Designing a helical minibinder for a DNA polymerase V subunit

How can a small helical protein grip a surface that mixes exposed hydrophobic groups with charges and bare backbone? It must cover the first while supplying partners for the rest. Here that surface is formed by strands and loops of the autoproteolytic subunit of error-prone translesion DNA polymerase V.

Target sequence: MSITFLGPLGEGGAMLPLYSFKVPAGFPSPAADHIEKHISLDELLEIRAPHIYLVRISGSSMEGAGIFDGDLVVVDRSITAEHGHIVIAAVNCEPVCKRLCKRGDSIILMSENTGYPPRYILEGDELVVWGVVTFSVRAHDPKA

The starting binder has 63 residues and meets the target with two helices and their connecting loop: GKEELRREWQEAQDEFFADLDRLYRENPNATETDPKHMAIQKKFEDTFEYFKEQFEELRRAAQ

Folding the sequences together gives this model.
């Protein structure tokens, strides 16, 4: 797993229309009929807090959580990591993105891909949680 | 010992986040291809490898 920390979105803060419609199969509604409000991407992704980082993900171990190779994730370093959170962490100084599981006194880092075994954090291991993943962002146009 | 190595590792992590915060405060439009960002990332990757080896040596010595 390779990770790259990024800063906040450049030039963010522009207000954009937020639409309330759903796109049903076969018959989309006209978009303008359903503007609920205007919102910036900063507000939607909750990235204005001082402990927010963007992280570029590499690898396939989290695909079951909808996080794919090349995705950006929003990481909040102020959240205390708990059972069920997806975290960016270092295990024995190796960066990982995994789901944190706490079972009794055991800490387990779970992949969201059945082809990857769980990683039990044993006595002698060094685990540092860098932050909790709150959102993921994927570009669908590779030219963008 | 192990406590000193953990302290040094924590300090290196703190330095990485401080360097990154400074870069993006001074240049909010920086991207991951900015040479300053690439230098910070490279230093951090080298730091990971250094501490990974140091912790592995301590684990072997404790066997």
């Amino acid at each position: 797993m390779s990770i790259t920390f990024l800063g906040p979105l450049g030039e963010g803060g522009a207000m954009l229309p937020l639409y309330s419609f759903k796109v049903p199969a076969g018959f989309p509604s006209p978009a303008a009929d359903h503007i609920e409000k205007h919102i910036s991407l900063d507000e939607l992704l909750e990235i204005r807090a001082p402990h927010i980082y963007l992280v570029r993900i590499s690898g396939s171990s989290m695909e079951g959580a909808g996080i794919f190779d090349g995705d950006l994730v929003v990481v909040d370093r102020s959240i205390t990591a708990e059972h069920g959170h997806i975290v960016i962490a270092a295990v024995n100084c190796e960066p990982v993105c995994k789901r944190l599981c706490k079972r009794g006194d055991s800490i387990i880092l779970m992949s969201e891909n059945t082809g990857y075994p769980p990683r039990y954090i044993l006595e002698g291991d060094e685990l540092v949680v860098w932050g909790v993943v709150t959102f993921s962002v994927r570009a669908h146009d590779p030219k963008a | 010992g192990k406590e000193e190595l953990r302290r040094e590792w924590q300090e290196a992590q703190d330095e990485f986040f401080a360097d990154l915060d400074r870069l993006y405060r001074e240049n909010p439009n920086a991207t991951e291809t900015d040479p300053k960002h690439m230098a910070i990332q490279k230093k951090f990757e080298d730091t990971f490898e250094y501490f990974k080896e140091q912790f592995e040596e301590l684990r072997r010595a404790a066997q």

All structures and outcomes here are computed predictions, not measurements. Each step mutates the parent sequence, meaning the best design so far. Target residues are labelled as such; all others belong to the binder.

Step 1. H37N alters helix 2, where histidine hydrogen-bonds to the backbone of target F5. The variant is thought to be better able to bind, and becomes the parent sequence. N37 only grazes target F5 and L6, while Q41 moves its backbone hydrogen bond from target I3 to F5. The smaller residue may make room for this exchange.

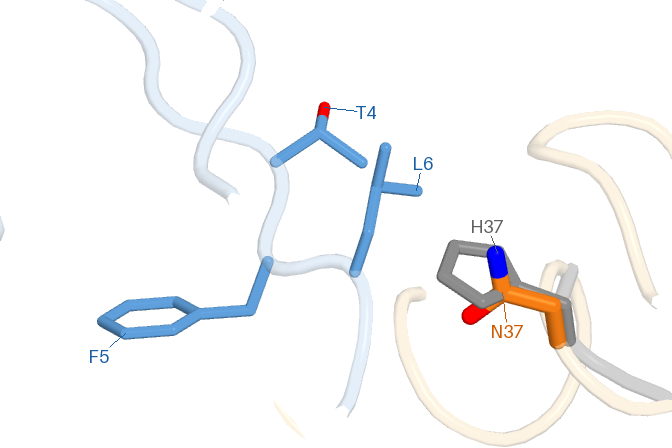
H37N beside target T4, F5 and L6, with the old side chain gray, the new one orange and target residues blue. Each close-up shows one of several predicted models, with close polar atoms joined by dashes; only those that persist from model to model count as bonds in the text.

Step 2. F17M replaces a helix 1 ring that lies against target F5, Y53, R77 and W130. Binding should weaken greatly, and the mutation is dropped. No reliable pose emerges. A flexible chain probably cannot fill this largely aromatic site as a flat ring does.

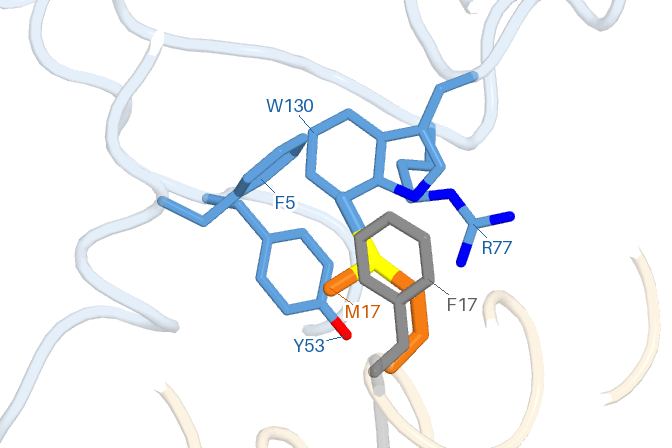
F17M with target F5, Y53, R77 and W130.

Step 3. Q41N shortens a helix 2 amide that touches target T4 and bonds to the target F5 backbone. Recognition is predicted to improve, so N41 joins N37 in the parent sequence. Both contacts survive, and L20 now reaches target L6. The shorter side chain may hold the same bond with less loss of freedom.

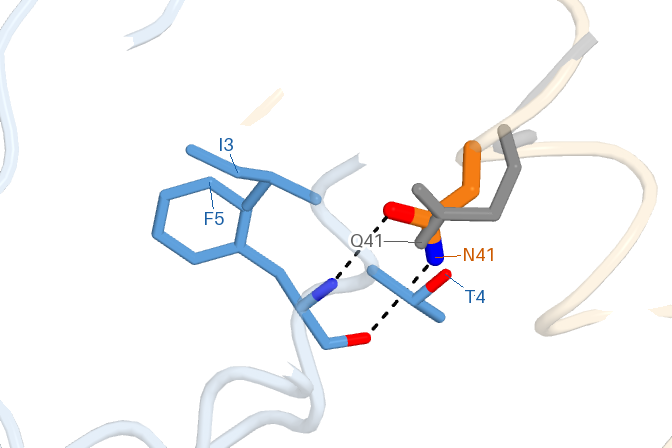
Q41N with target I3, T4 and F5.

Step 4. R6D/F48A changes a helix 1 arginine salt-bridged to target E126 and a helix 2 ring resting on target P95. Computed affinity turns out about the same, and the parent sequence stays. D6 sets like charges together, A48 scarcely reaches target C93, and K2 loses its bridge to target E126. A new hydrogen bond from W9 to target E126 may compensate.

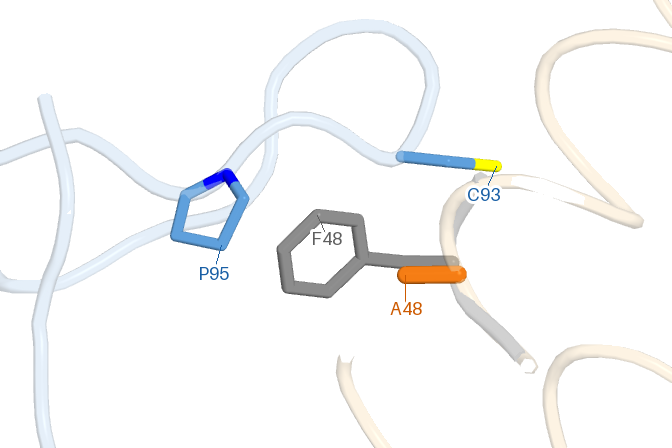
F48A with target C93 and P95.

Step 5. F51A removes a helix 2 ring that contacts target C93. The swap is expected to leave a weaker binder and is not kept. Alanine still touches that cysteine, but Q13 leaves target V128 and F55 leaves target E126, suggesting that the ring supports the surrounding interface.

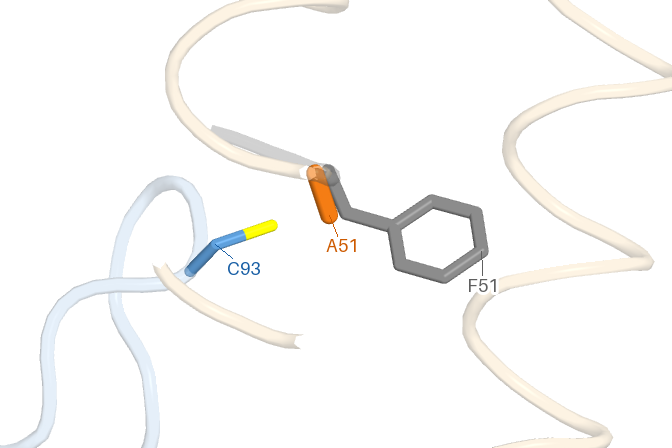
F51A with target C93.

Step 6. F16Y adds a hydroxyl to a helix 1 ring lying against target F5. The modelled effect on binding is strongly detrimental, and F16 stays. Tyrosine keeps the contact, but L20 loses target F5 and L6, and K2 loses its salt bridge. The hydroxyl may fit poorly enough to shift the helix.

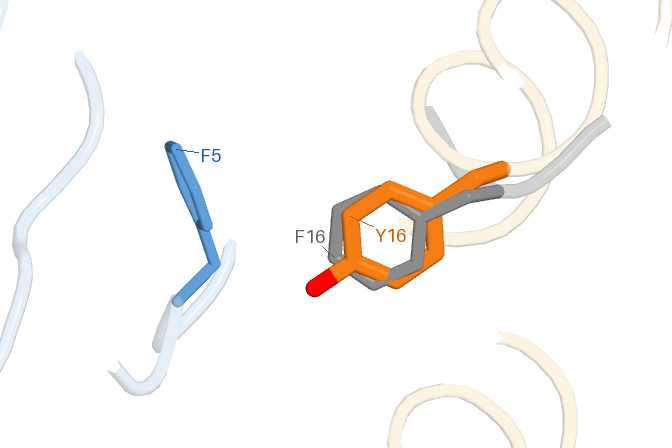
F16Y with target F5.

Step 7. K52L replaces a helix 2 lysine salt-bridged to target E94. The variant is thought to be far less able to bind and is discarded. Leucine merely brushes target N92 and C93. N41 gains target F5, but K2, Q13 and F55 lose contacts. Both the missing charge and this wider rearrangement may contribute.

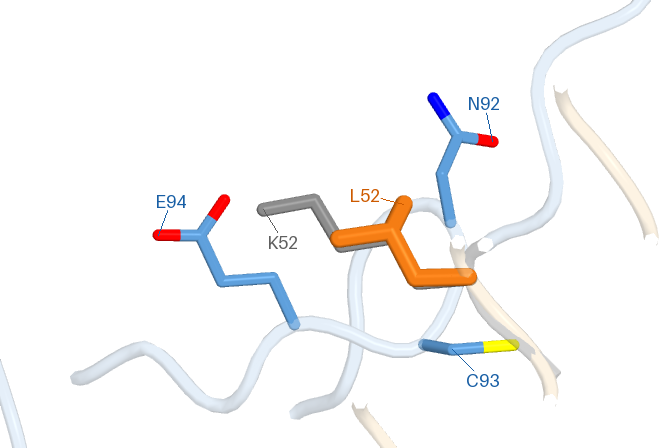
K52L with target N92, C93 and E94.

Step 8. L20E puts an acid in helix 1 where leucine nestles against target F5, L6, G7 and Y53. Binding should weaken sharply, so leucine stays. The model finds no dependable placement, plausibly because burying a carboxylate in this hydrophobic patch strips it of water.

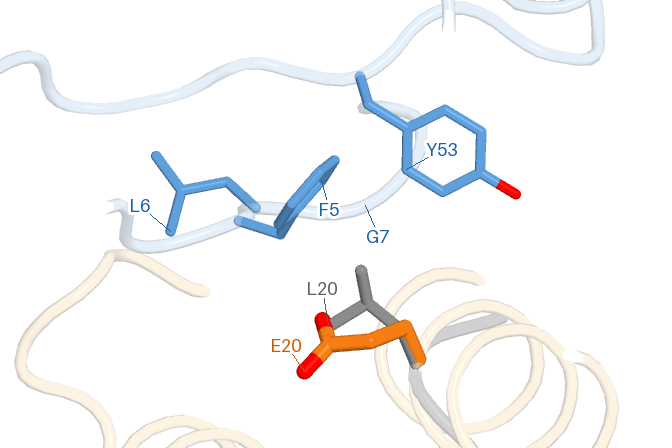
L20E, laid onto the parent's pose, with target F5, L6, G7 and Y53.

Step 9. F16M/F55I replaces the ring on target F5 and a helix 2 ring on target C93 and E126. Recognition is predicted to deteriorate greatly, and neither mutation is kept. M16 hardly reaches target F5, and I55 shifts to target N92. K2 and R6 both lose target E126, although W9 gains a hydrogen bond to it. Either ring could account for the decline.

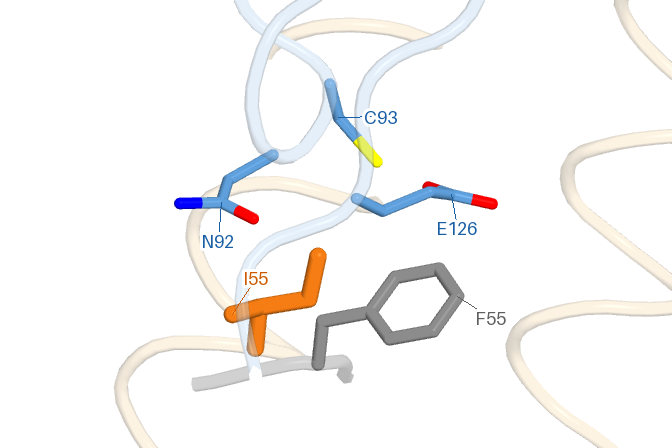
F55I with target N92, C93 and E126.

Step 10. D21Q changes a helix 1 aspartate that hydrogen-bonds to target Y53. Computed affinity comes out lower, and D21 remains. Glutamine rests on target P8 instead, and Q13 loses target V128. The short carboxylate seems better placed to accept a bond from the tyrosine hydroxyl.

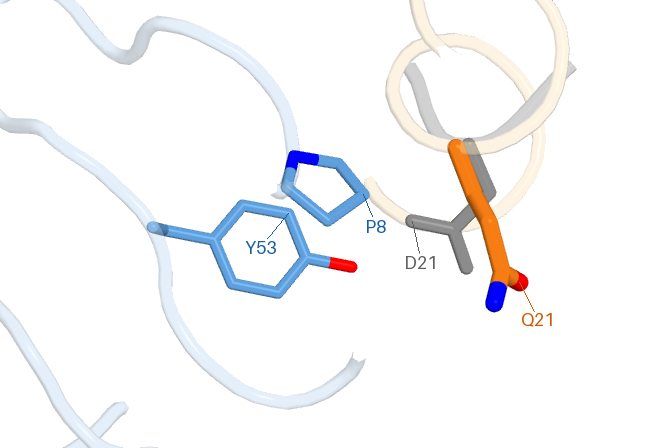
D21Q with target P8 and Y53.

Step 11. L20Q offers a neutral amide in place of the leucine on target F5, L6, G7 and Y53. This is expected to make a much weaker binder and is set aside. No credible complex forms in the model. As glutamate fares similarly, the likely problem is polarity or lost leucine shape, rather than charge alone.

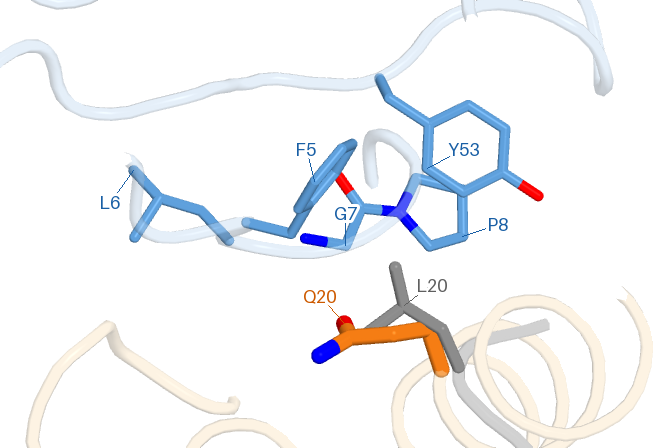
L20Q with target F5, L6, G7, P8 and Y53.

Step 12. F17T/F51I puts β-branched residues in place of the ring among target F5, Y53, R77 and W130 and the ring on target C93. The predicted effect is severely detrimental, and the parent sequence stands. The pose becomes uncertain. Both positions have already proved sensitive alone, and β-branching also tends to destabilize helices.

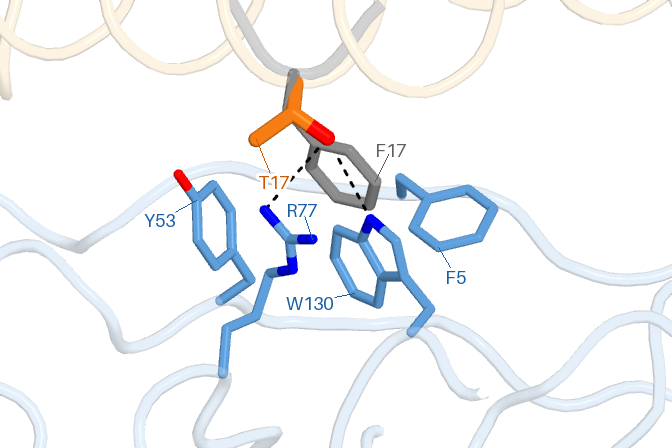
F17T with target F5, Y53, R77 and W130.

Step 13. F17L/Y24F tries leucine in the same aromatic site and removes the hydroxyl from a helix 1 tyrosine touching target L6 and G7. The variant is thought to bind far less well and is dropped. F24 adds target P8, but L17 misses target F5, and Q13 packs against target W130 as W9 leaves it. Earlier results cast suspicion on position 17, though this pair cannot isolate it.

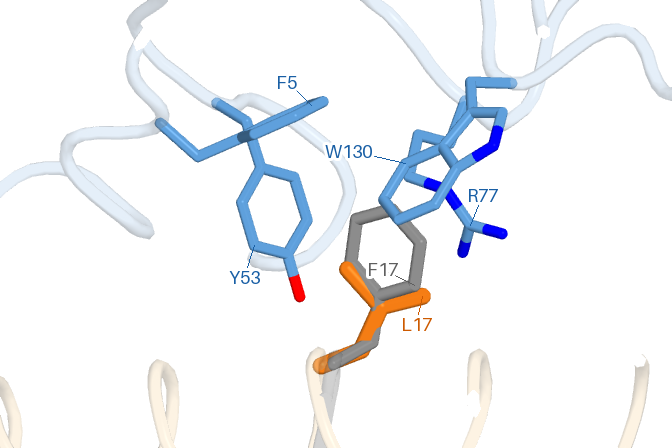
F17L with target F5, Y53, R77 and W130.

Step 14. P28K replaces a loop proline that makes only glancing contact with target G10. Binding should weaken greatly, so proline is retained. No trustworthy pose results. So slight a contact does not explain this; proline may instead set the shape of the loop.

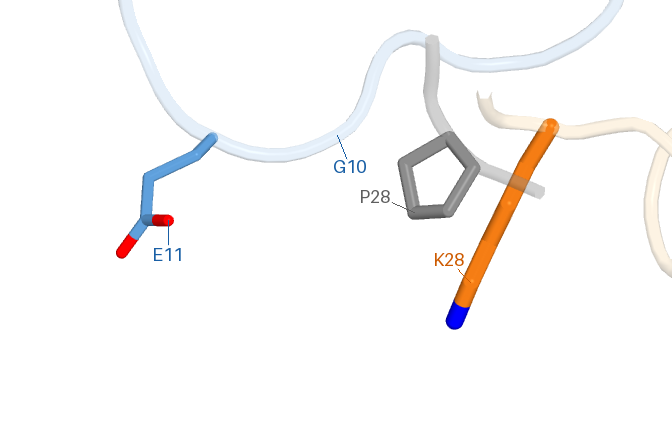
P28K, laid onto the parent's pose, with target G10 and E11.

Step 15. Y24F/F55L alters the tyrosine on target L6 and G7 and the ring on target C93 and E126. Recognition is predicted to continue much as before, and the parent sequence is unchanged. F24 again adds target P8, while L55 moves to target N92. K2 and K52 lose their salt bridges, perhaps offset by a new one from R59 to target D125. The tolerance of F24 here further implicates F17L in step 13.

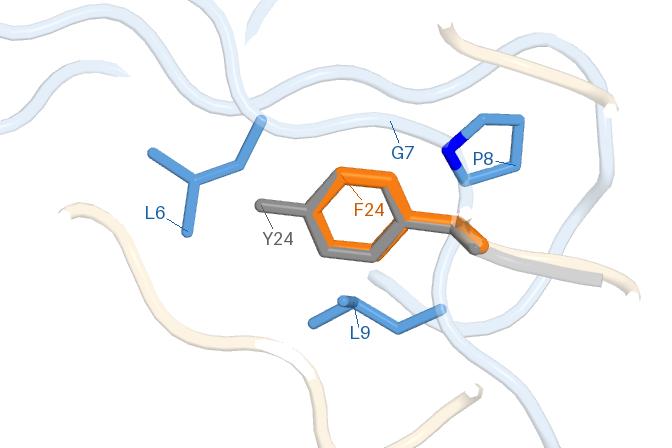
Y24F with target L6, G7, P8 and L9.

Step 16. E32R reverses the charge of a loop glutamate that touches target L6 and forms a salt bridge with target R56. Computed affinity turns out far lower, and E32 stays. The binder has no well-defined placement, consistent with exchanging attraction for repulsion.

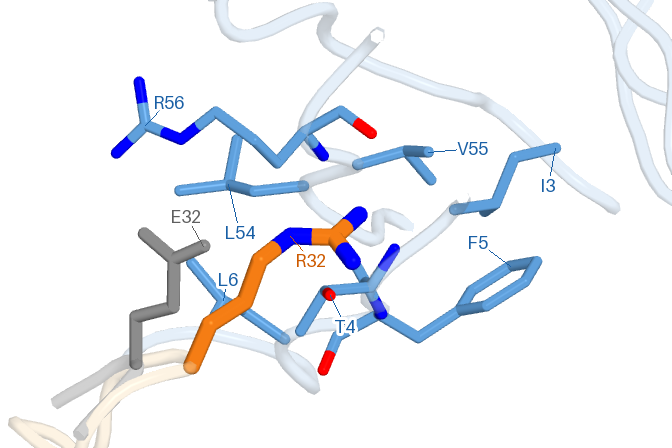
E32R, laid onto the parent's pose, with target residues including L6 and R56.

Step 17. F17L/D21E changes the ring in the aromatic site and lengthens the acid bonded to target Y53. The pair is expected to give a much weaker binder and is discarded. E21 keeps the hydrogen bond and adds target P8, but L17 touches only target Y53, which L20 loses. Poor filling at position 17 is again a likely contributor.

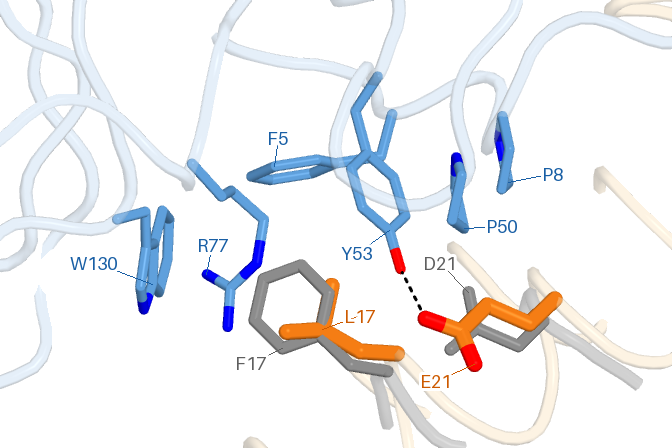
F17L/D21E with target F5, P8, P50, Y53, R77 and W130.

Step 18. E32N substitutes a shorter, neutral amide for the glutamate on target L6 and R56. The modelled effect is strongly detrimental, and the mutation is not kept. Again no pose is convincing. Avoiding repulsion is apparently insufficient: the site seems to need the charge or reach of glutamate.

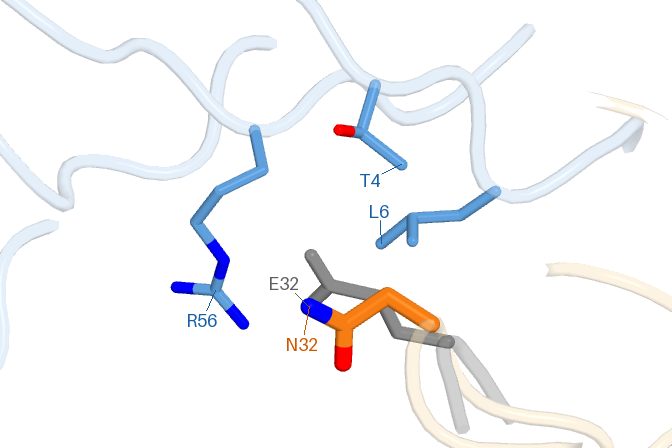
E32N with target T4, L6 and R56.

Step 19. F44M/F48M replaces helix 2 rings resting on target W130 and P95, respectively. The variant is thought to be better able to bind, and both mutations are carried forward. Each methionine keeps its predecessor's contact, while L20 loses target L6. The contacts do not explain the gain; flexible chains may fit more comfortably, but neither can be credited alone.

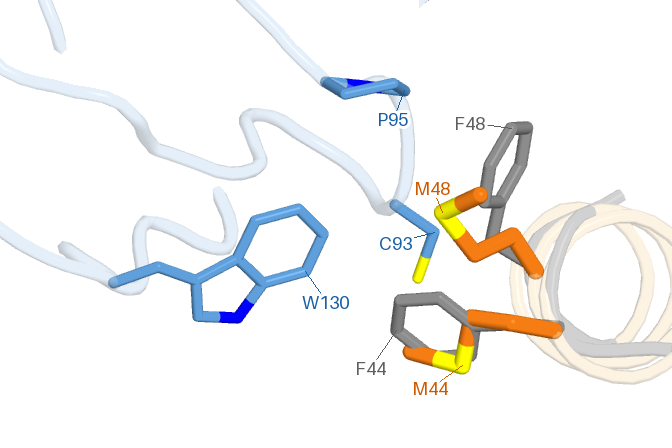
F44M/F48M with target C93, P95 and W130.

The best design carries H37N/Q41N/F44M/F48M, has a confidently modelled interface and is predicted to bind far better than the starting sequence: GKEELRREWQEAQDEFFADLDRLYRENPNATETDPKNMAINKKMEDTMEYFKEQFEELRRAAQ

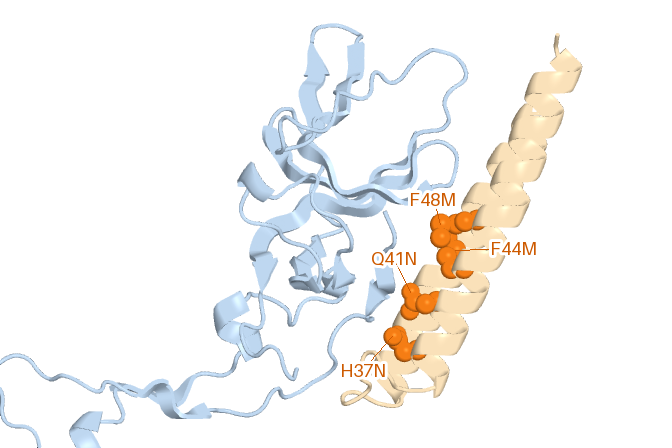
The final complex, with the target pale blue, the binder pale orange and the mutated side chains as orange spheres.

For this target, the predictions favor a hydrophobic center on helix 1: phenylalanine at 17 among target F5, Y53, R77 and W130, supported by F16 and L20. Around it they favor D21 bonded to target Y53, E32 paired with target R56, proline at 28, and short amides at 37 and 41, both bonded to the target F5 backbone in the final model. Along helix 2 they favor methionines at 44 and 48 together, a ring at 51, and lysine at 52 near target E94. Positions 6, 24 and 55 appear more forgiving, at least in the combinations tried. The changes to avoid are nonaromatic residues at 17, polar groups at 16 or 20, and loss of the acid at 21 or 32.